# A Nanobody Against a DUF1499 Domain-Containing Protein

The target is a DUF1499 domain-containing protein, and the binder is a nanobody. Residues are numbered sequentially along each chain.

Target sequence: MRKRTFLIGTALIAMSFGLTGCWGAESKAGGVADGKLAPCPDSPNCVSTQADLDDSYHRMEPIPFTGSLADAKSTILAAIESMPRTKVIVAAPTYIHAEFRTALFRYVDDVEFSINTDDGVIDFRSASRMGYGDMEANRKRMNALVAQIQN

Starting nanobody: EVQLVESGGGLVQPGGSLRLSCAASGRTDNTVVVGWYRQAPGKGRELVAGIDVVASKTGYADSVKGRFTISRDNAKNTLYLQMNSLRPEDTAVYYCAFLIRTITGTKARFYIYWGQGTLVTVSS

Computed backbone of the complex, before any changes:
């Protein structure tokens, strides 16, 4: 008797989620695979330096750099920390992941950088965890970061 | 194409009110976000109020929260901004914007359309 004691399925509920809105949604940061950050989804709340050239809404230009990997990493981290509502999650030698919160909709955006020394560029992706539209919030943030990194 | 025409700007005293309208025409069926931006002289354009139509969320910049109200009349295809308790720092050209989703083949593409702007001047 009692395999329904596996109300055990109910125990699984407690671990999956807190009752969170946009603030507690799961990260969409995908890391780097085969030299590439994850593609943007079929929603407007993402920008990527690796998006298709004809995908003008998602596409941004990669950041050129000429220096050591350590200098590029340090510059990126300094730029992130200069901006409001940020949290660095990963700071590996060639990969950085940070969280940003938007001002208007209060969405959490995942910002990822991949430093590619072979090509002399920094690639990036900025994507919202929640919502659909961003009215260029991801692009505006990345433009500000690029300006600081290139300063 | 989408055409947006703003109206309702003008000169108003501090503490006054204005209602901006944005009449949209053309292919607006796949509007996914709408918003009001403003640009003061010598400053960048800032988003002051927006509606994420898909997520059913409305948001305001902290500088206007409690004073401005964004609303939408789908039957008239018109976006509104009710501006109350106006201050001199609200002086700007106000623009409406529509973000439109289109599907080409198997991929979605996104385009922002802008109005020409309407001037709001708040001065004694």
């Amino acid at each position: 008797m009692r395999k329904r004691t596996f109300l055990i399925g109910t125990a699984l509920i407690a671990m999956s989620f807190g009752l969170t809105g946009c603030w507690g949604a799961e990260s969409k940061a995908g890391g780097v695979a085969d030299g590439k950050l994850a593609p943007c989804p079929d929603s407007p709340n993402c920008v990527s330096t690796q998006a298709d050239l004809d995908d003008s809404y998602h596409r941004m230009e990669p950041i050129p750099f000429t220096g050591s990997l350590a200098d590029a990493k340090s510059t990126i981290l300094a730029a992130i920390e200069s901006m409001p509502r940020t949290k660095v999650i990963v700071a590996a030698p060639t990969y950085i992941h940070a969280e940003f919160r938007t001002a208007l909709f209060r969405y959490v955006d995942d910002v990822e950088f991949s430093i590619n020394t072979d090509d002399g560029v920094i690639d990036f992706r900025s994507a919202s965890r929640m919502g659909y539209g961003d009215m260029e919030a991801n692009r505006k943030r990345m433009n500000a970061l690029v300006a600081q990194i290139q300063n | 194409e989408v055409q947006l025409v703003e109206s309702g700007g003008g000169l108003v005293q501090p503490g006054g009110s204005l209602r901006l309208s944005c009449a949209a025409s053309g292919r607006t069926d796949n509007t996914v976000v709408v918003g009001w931006y403003r640009q003061a002289p010598g400053k960048g354009r800032e988003l002051v109020a927006g509606i994420d139509v898909v997520a059913s969320k409305t948001g305001y910049a902290d500088s206007v929260k409690g004073r401005f109200t964004i609303s939408r009349d789908n039957a008239k295809n018109t976006l509104y901004l009710q501006m109350n308790s106006l201050r001199p720092e609200d002086t700007a050209v106000y623009y409406c914007a529509f973000l439109i989703r289109t599907i080409t083949g198997t991929k979605a593409r996104f385009y922002i359309y802008w109005g020409q702007g309407t001037l709001v001047t708040v001065s004694s």

Every structure and outcome below was computed, not measured: the effect of each mutation was inferred from how a prediction model judged the interface.

## CDR2 and the Charged Residues of CDR3

Trial 1 combined three mutations in the binder: Ala55Thr and Thr58Asp in CDR2, and Lys107Pro in CDR3. In the starting design, the first baseline, Ala55 rested against target Gly131, Thr58 made only slight contact with target Phe105, and Lys107 formed a salt bridge with target Asp52. Computed binding went down, and the baseline stayed as it was. The model could not place the three new side chains with confidence, so their contacts are unknown. Proline carries no charge, so losing the salt bridge may have contributed, but the three effects cannot be separated.

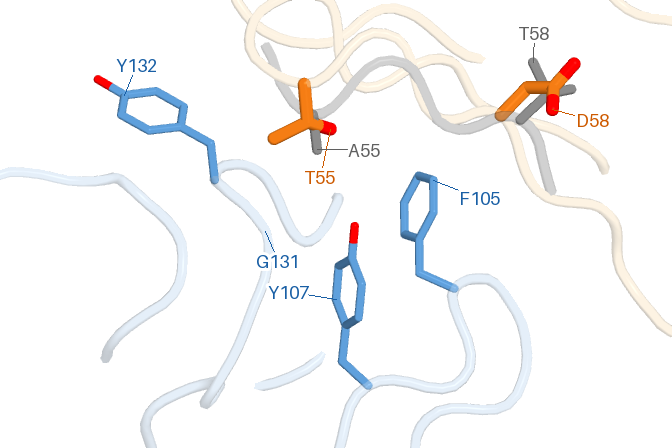
Close-up of Ala55Thr and Thr58Asp near target Phe105, Tyr107, Gly131 and Tyr132, with the old side chains in gray, the new ones in orange and the target's residues in blue. Here and below, any dashes link polar atoms that lie close in one sampled model; the description keeps to bonds found in a majority of the models.

Trial 2 made one mutation, Arg109Lys in CDR3. Arg109 had formed a salt bridge with target Asp54. Computed binding was essentially unchanged, so the baseline was kept. Lys109 settled into no steady contact with the target, even though it carries the same positive charge. The likely inference is that this salt bridge added little to the predicted interface.

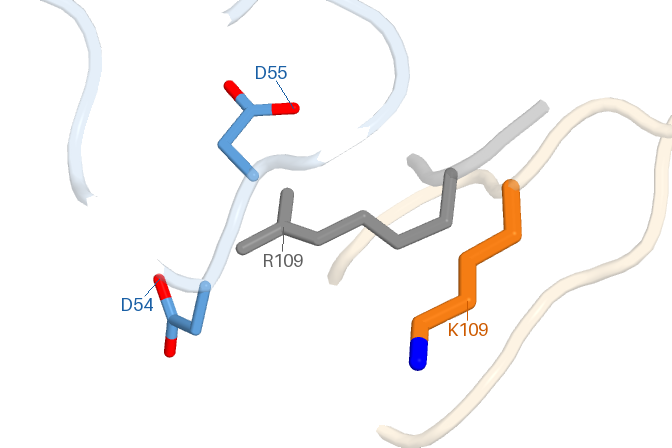
Close-up of Arg109Lys beside target Asp54 and Asp55.

Trial 3 brought together Asp52Ser and Lys57His in CDR2 and Leu99Glu in CDR3. Binder Asp52 had been the most connected of the three: it touched target Phe105, hydrogen-bonded to target Tyr107, and hydrogen-bonded to the backbone of target Tyr132 and Gly133. Lys57 lay against target Tyr107, and Leu99 against target Pro44 and Tyr57. The combination was predicted to destabilize the complex, and the baseline did not change. None of the new side chains had a reliable position. One probable factor is that Glu99 put a charge where leucine had made nonpolar contacts, though the other two mutations may have mattered as much.

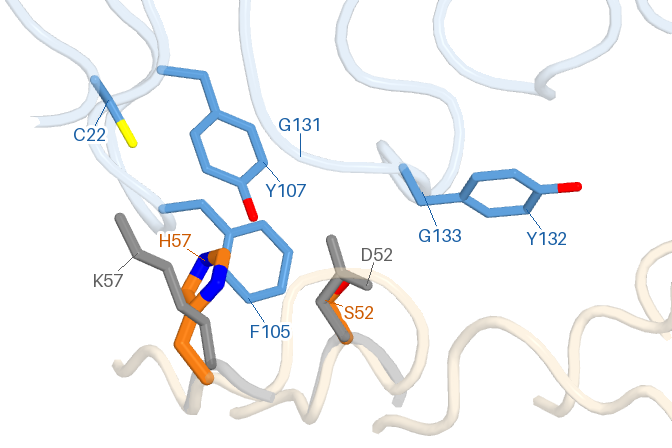
Close-up of Asp52Ser and Lys57His, with the variant laid onto the earlier design's pose, near target Phe105, Tyr107, Gly131, Tyr132 and Gly133.

## Position 54 and Its CDR2 Neighbors

Trial 4 tested Val54Gly alone. Val54, in CDR2, had packed against the ring of target Tyr132. Computed binding went down, and the baseline stood. The model gave no dependable placement for Gly54. Glycine has no side chain, so the simplest inference is that nonpolar contact with Tyr132 was lost.

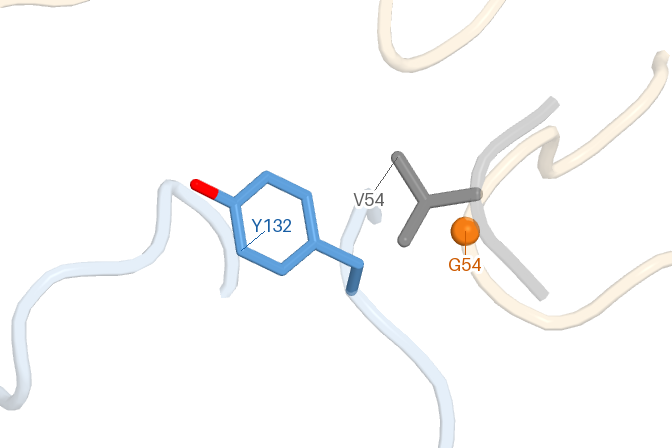
Close-up of Val54Gly facing target Tyr132.

Trial 5 used Val54Gly again, now accompanied by Ala55Val and Lys57Arg. In the baseline, these three positions touched target Tyr132, Gly131 and Tyr107 respectively. This time the prediction was about level with the baseline, which was therefore retained. Gly54 kept only a faint contact with Tyr132, Val55 still rested on Gly131, and Arg57 reached both Phe105 and Tyr107 of the target. The two companion mutations may together have offset the cost of glycine, since they preserved or extended their own contacts, but the trial does not show which of them helped.

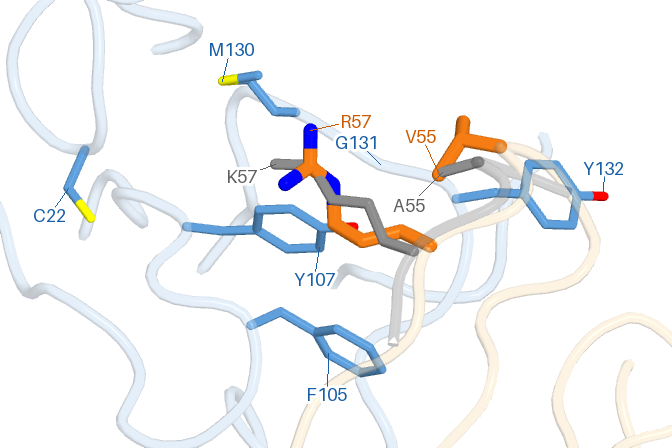
Close-up of Lys57Arg and Ala55Val near target Phe105, Tyr107, Gly131 and Tyr132.

## The CDR3 Loop and Nearby Positions

Trial 6 changed Gly59Tyr in CDR2 along with Leu99Arg and Ile112Thr in CDR3. Gly59 had only grazed target Leu104 and Phe105. Leu99 had packed against Pro44 and Tyr57, and Ile112 against Tyr57 and Glu136, all on the target. Together the mutations were predicted to destabilize the complex, leaving the baseline in place. No trustworthy contacts could be assigned to the new residues. Both CDR3 mutations replaced a greasy side chain with a more polar one, which probably suited the nonpolar part of this surface less well, but the share of each mutation is unknown.

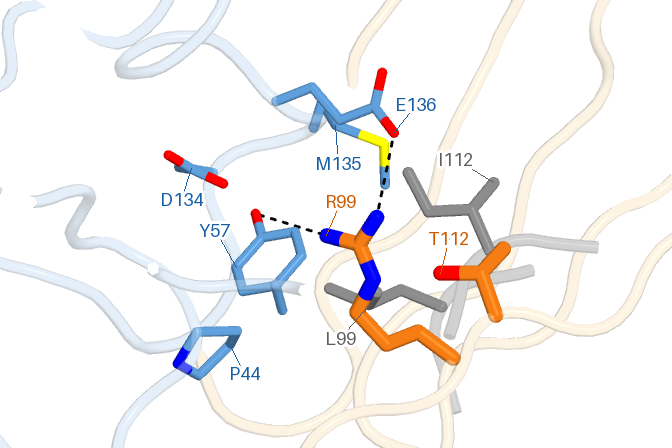
Close-up of Leu99Arg and Ile112Thr near target Pro44, Tyr57, Met135 and Glu136.

Trial 7 tested Thr106Gly, at a CDR3 position with no steady contact with the target. Computed binding barely moved, and the baseline was kept. Gly106 also made no steady contact, although elsewhere Ile112 lost its packing against target Glu136. The result fits a position that takes little direct part in the interface.

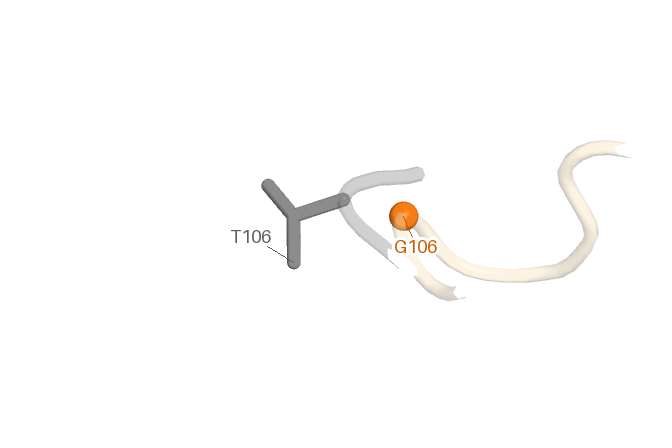
Close-up of Thr106Gly, with no target residue close enough to be drawn.

Trial 8 joined Val32Ala in CDR1 to Arg109Lys and Phe110Leu in CDR3. Val32 had packed against target Tyr132, and Arg109 had paired with target Asp54. Phe110 had the broadest contact, touching Ser43, Pro44, Tyr57, His58 and Tyr132 of the target. Computed binding fell, and the baseline remained. The new side chains could not be positioned confidently. Both Val32Ala and Phe110Leu reduced nonpolar bulk, a plausible source of the loss. Arg109Lys had made no real difference by itself, but this trial cannot divide the effect between the other two.

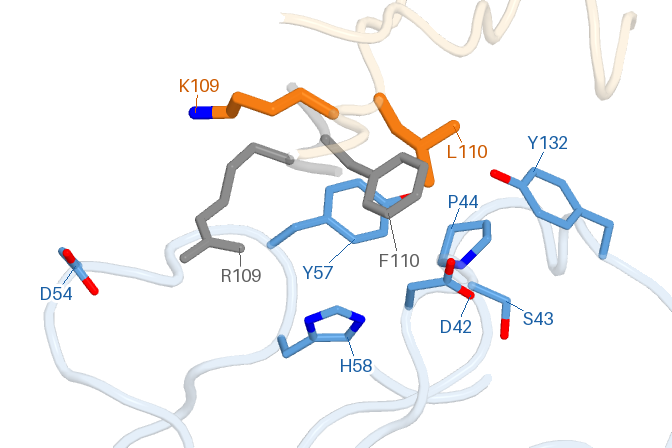
Close-up of Phe110Leu and Arg109Lys near target Ser43, Pro44, Asp54, Tyr57, His58 and Tyr132.

## From the Floor of CDR2 to Phe110

Trial 9 combined Gly50Leu and Asp52Tyr in CDR2 with Ile112Asp in CDR3. Gly50 had made marginal contact with target Leu104 and Phe105. Binder Asp52 held its hydrogen bonds to Tyr107 and to the backbone of Tyr132 and Gly133, and Ile112 touched Tyr57 and Glu136. The set was predicted to destabilize the complex, so the baseline carried on unaltered. The model left the new contacts unresolved. Asp112 would have brought a negative charge toward negatively charged Glu136, a likely but unproven contributor alongside the two CDR2 mutations.

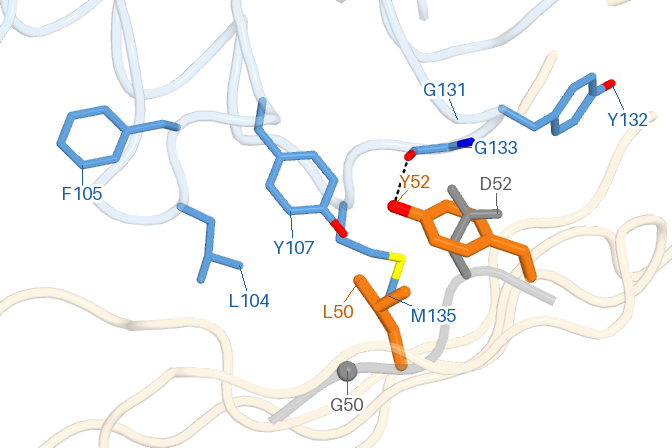
Close-up of Asp52Tyr and Gly50Leu near target Leu104, Phe105, Tyr107, Tyr132 and Gly133.

Trial 10 paired Gly50Tyr in CDR2 with Leu99Gln and Phe110Asn in CDR3. The baseline residues were the lightly touching Gly50, Leu99 against target Pro44 and Tyr57, and Phe110 with its wide set of contacts. Computed binding went down again, and the baseline was unchanged. None of the replacements had a clear pose. Glutamine and asparagine are polar, so weaker nonpolar packing is a reasonable inference, though the added bulk at position 50 may also have played a part.

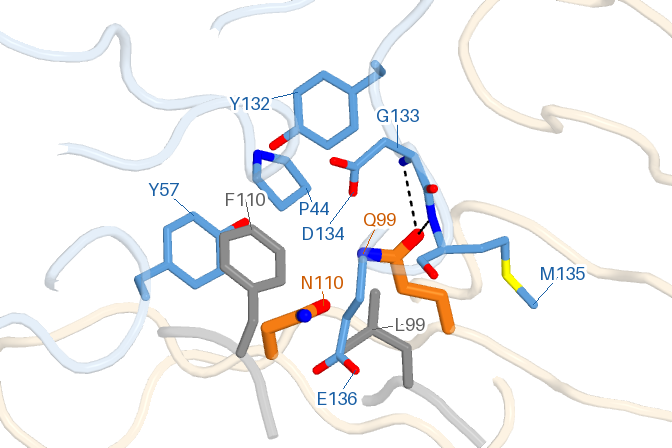
Close-up of Phe110Asn and Leu99Gln near target Pro44, Tyr57, Tyr132, Met135 and Glu136.

Trial 11 isolated Phe110Leu. Phe110 still spanned target Ser43, Pro44, Tyr57, His58 and Tyr132. This single mutation was enough to lower computed binding, and the baseline held. Leu110 had no confidently predicted contacts. Leucine is nonpolar too, but it is smaller and lacks an aromatic ring, which suggests that the size or aromaticity of phenylalanine mattered here.

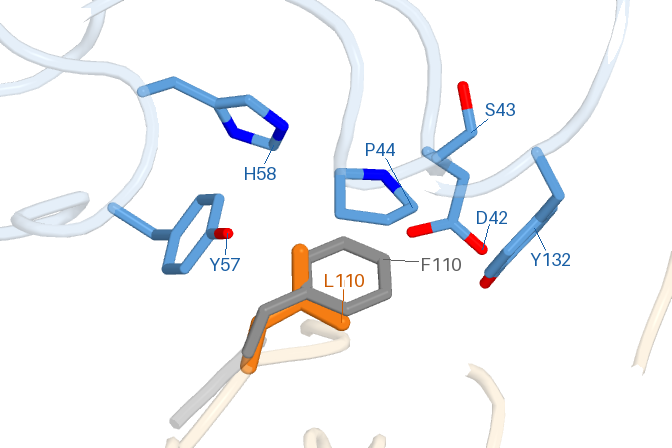
Close-up of Phe110Leu near target Ser43, Pro44, Tyr57, His58 and Tyr132.

## CDR1 and the Surface Around Target Tyr132

Trial 12 made the single mutation Val32Phe in CDR1. Val32 had packed only against target Tyr132. The mutation was predicted to stabilize the complex, and the Phe32 design became the new baseline. Phe32 kept the contact with Tyr132 and added one with Pro44. Elsewhere, Tyr37 gained a hydrogen bond to target Asp134, the backbone of Arg45 gained one to target Lys140, and Leu47 touched Asp134. In exchange, Val33 lost contact with Gly133, while binder Asp52 lost its packing on Phe105 and its hydrogen bond to the backbone of Gly133. The larger aromatic side chain probably helped by covering more of the nonpolar surface.

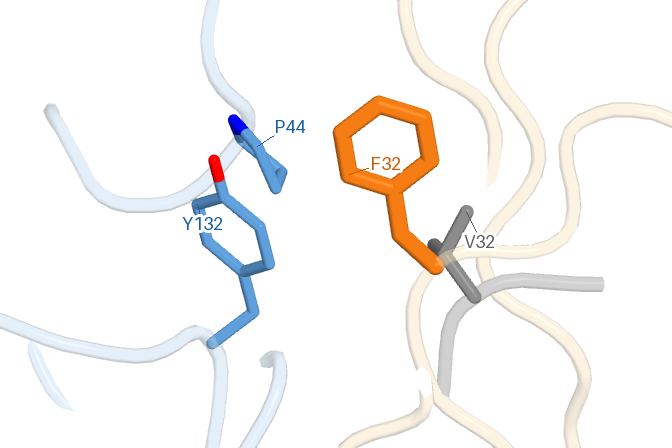
Close-up of Val32Phe near target Pro44 and Tyr132.

Trial 13 introduced Val54Ala into the Phe32 baseline. Val54 was packing against target Tyr132. Computed binding dropped sharply, and the baseline was not replaced. Ala54 had no reliable pose. Alanine offers less nonpolar surface than valine, which may explain the direction of the change, but the contacts do not account for its size.

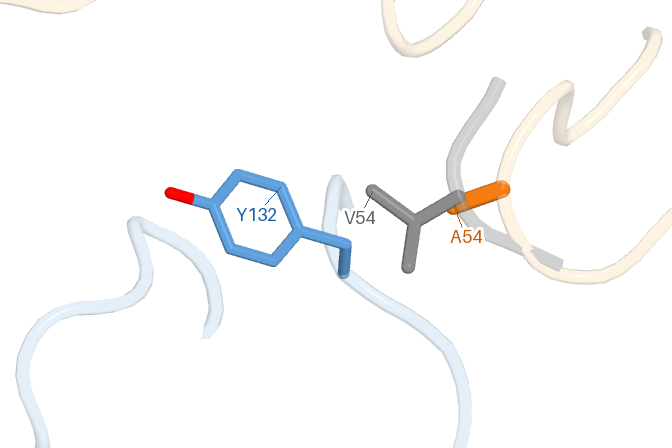
Close-up of Val54Ala facing target Tyr132.

## Around Target Met135 and Glu136

Trial 14 combined Gly50Tyr in CDR2 with Ala97Ile and Phe98Trp in CDR3. In the Phe32 baseline, Gly50 lightly touched target Phe105, Ala97 packed against target Met135, and Phe98 made slight contact with the same methionine. The trio was predicted to destabilize the complex severely, and the baseline stayed. No new contacts could be read with confidence. All three mutations added bulk, so crowding is a fair inference, but the trial does not identify which position was least tolerant.

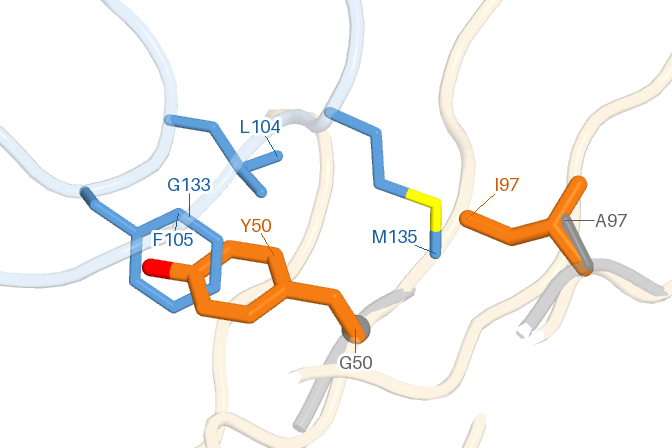
Close-up of Gly50Tyr and Ala97Ile, with the variant laid onto the earlier design's pose, near target Leu104, Phe105, Gly133 and Met135.

Trial 15 combined Val33Ala in CDR1, Val54Ala in CDR2 and Ile112Lys in CDR3. Val33 had packed against target Tyr132 and Met135, Val54 against Tyr132, and Ile112 against Tyr57 and Met135. Computed binding went up by a large margin, and this triple mutant became the new baseline. Ala33 now touched Gly133, Ala54 kept its contact with Tyr132, and Lys112 both packed against Glu136 and formed a salt bridge with it. Phe32 gained contact with Gly133, Leu47 with Met135, and binder Asp52 with Phe105. Tyr37 lost its hydrogen bonds to Asp134 and to the backbone of Met135, and Arg45 lost a salt bridge with Glu136. The opposite charges of Lys112 and Glu136 offer a likely partial reason, but no trial separated the three mutations.

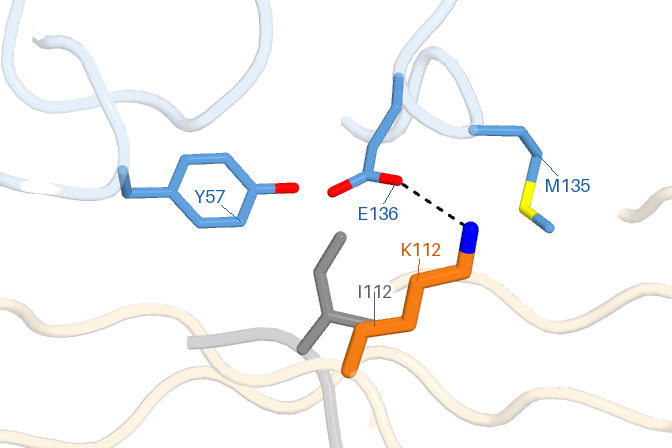
Close-up of Ile112Lys near target Tyr57, Met135 and Glu136.

The Trial 15 design was the overall best, with computed binding far above that of the starting nanobody. It differs from the start by Val32Phe, Val33Ala, Val54Ala and Ile112Lys.

Best design: EVQLVESGGGLVQPGGSLRLSCAASGRTDNTFAVGWYRQAPGKGRELVAGIDVAASKTGYADSVKGRFTISRDNAKNTLYLQMNSLRPEDTAVYYCAFLIRTITGTKARFYKYWGQGTLVTVSS

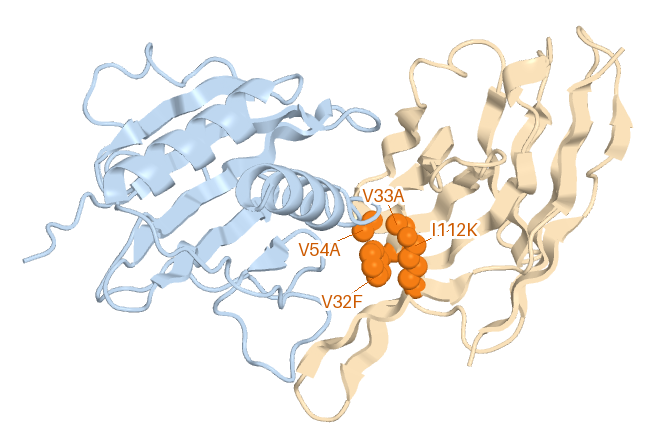
The whole final complex, with the target in pale blue, the binder in pale orange and the side chains that differ from the start as orange spheres.

## What This Target Wants From a Binder

The predictions favor large aromatic side chains at binder positions 32 and 110, where they cover target Pro44 and Tyr132; Phe110 also reaches Ser43 and Tyr57. The evidence is clearest here, because Val32Phe alone helped and Phe110Leu alone hurt. Position 99 appears to prefer a nonpolar residue: glutamate, arginine and glutamine all appeared in losing combinations, though never alone.

In CDR2, the predictions favor keeping Asp52, which in the best design hydrogen-bonds to target Tyr107 and to the backbone of Tyr132 and Gly133. Its serine and tyrosine replacements lost, but only in company. A positive residue suits position 57, and a small one seems safest at position 50. Position 54 depends on context: alanine was very costly alone in the Phe32 design, yet was part of the best combination.

Facing target Glu136, a positive side chain at position 112 looks favorable, while aspartate is best avoided. By contrast, the salt bridge from Arg109 to target Asp54 appears dispensable, and Thr106 tolerated glycine. Overall, the predictions favor broad aromatic cover, a well-connected Asp52 and charge matched to Glu136, and they caution against polar groups in the nonpolar patches and added bulk where the binder's residues are small.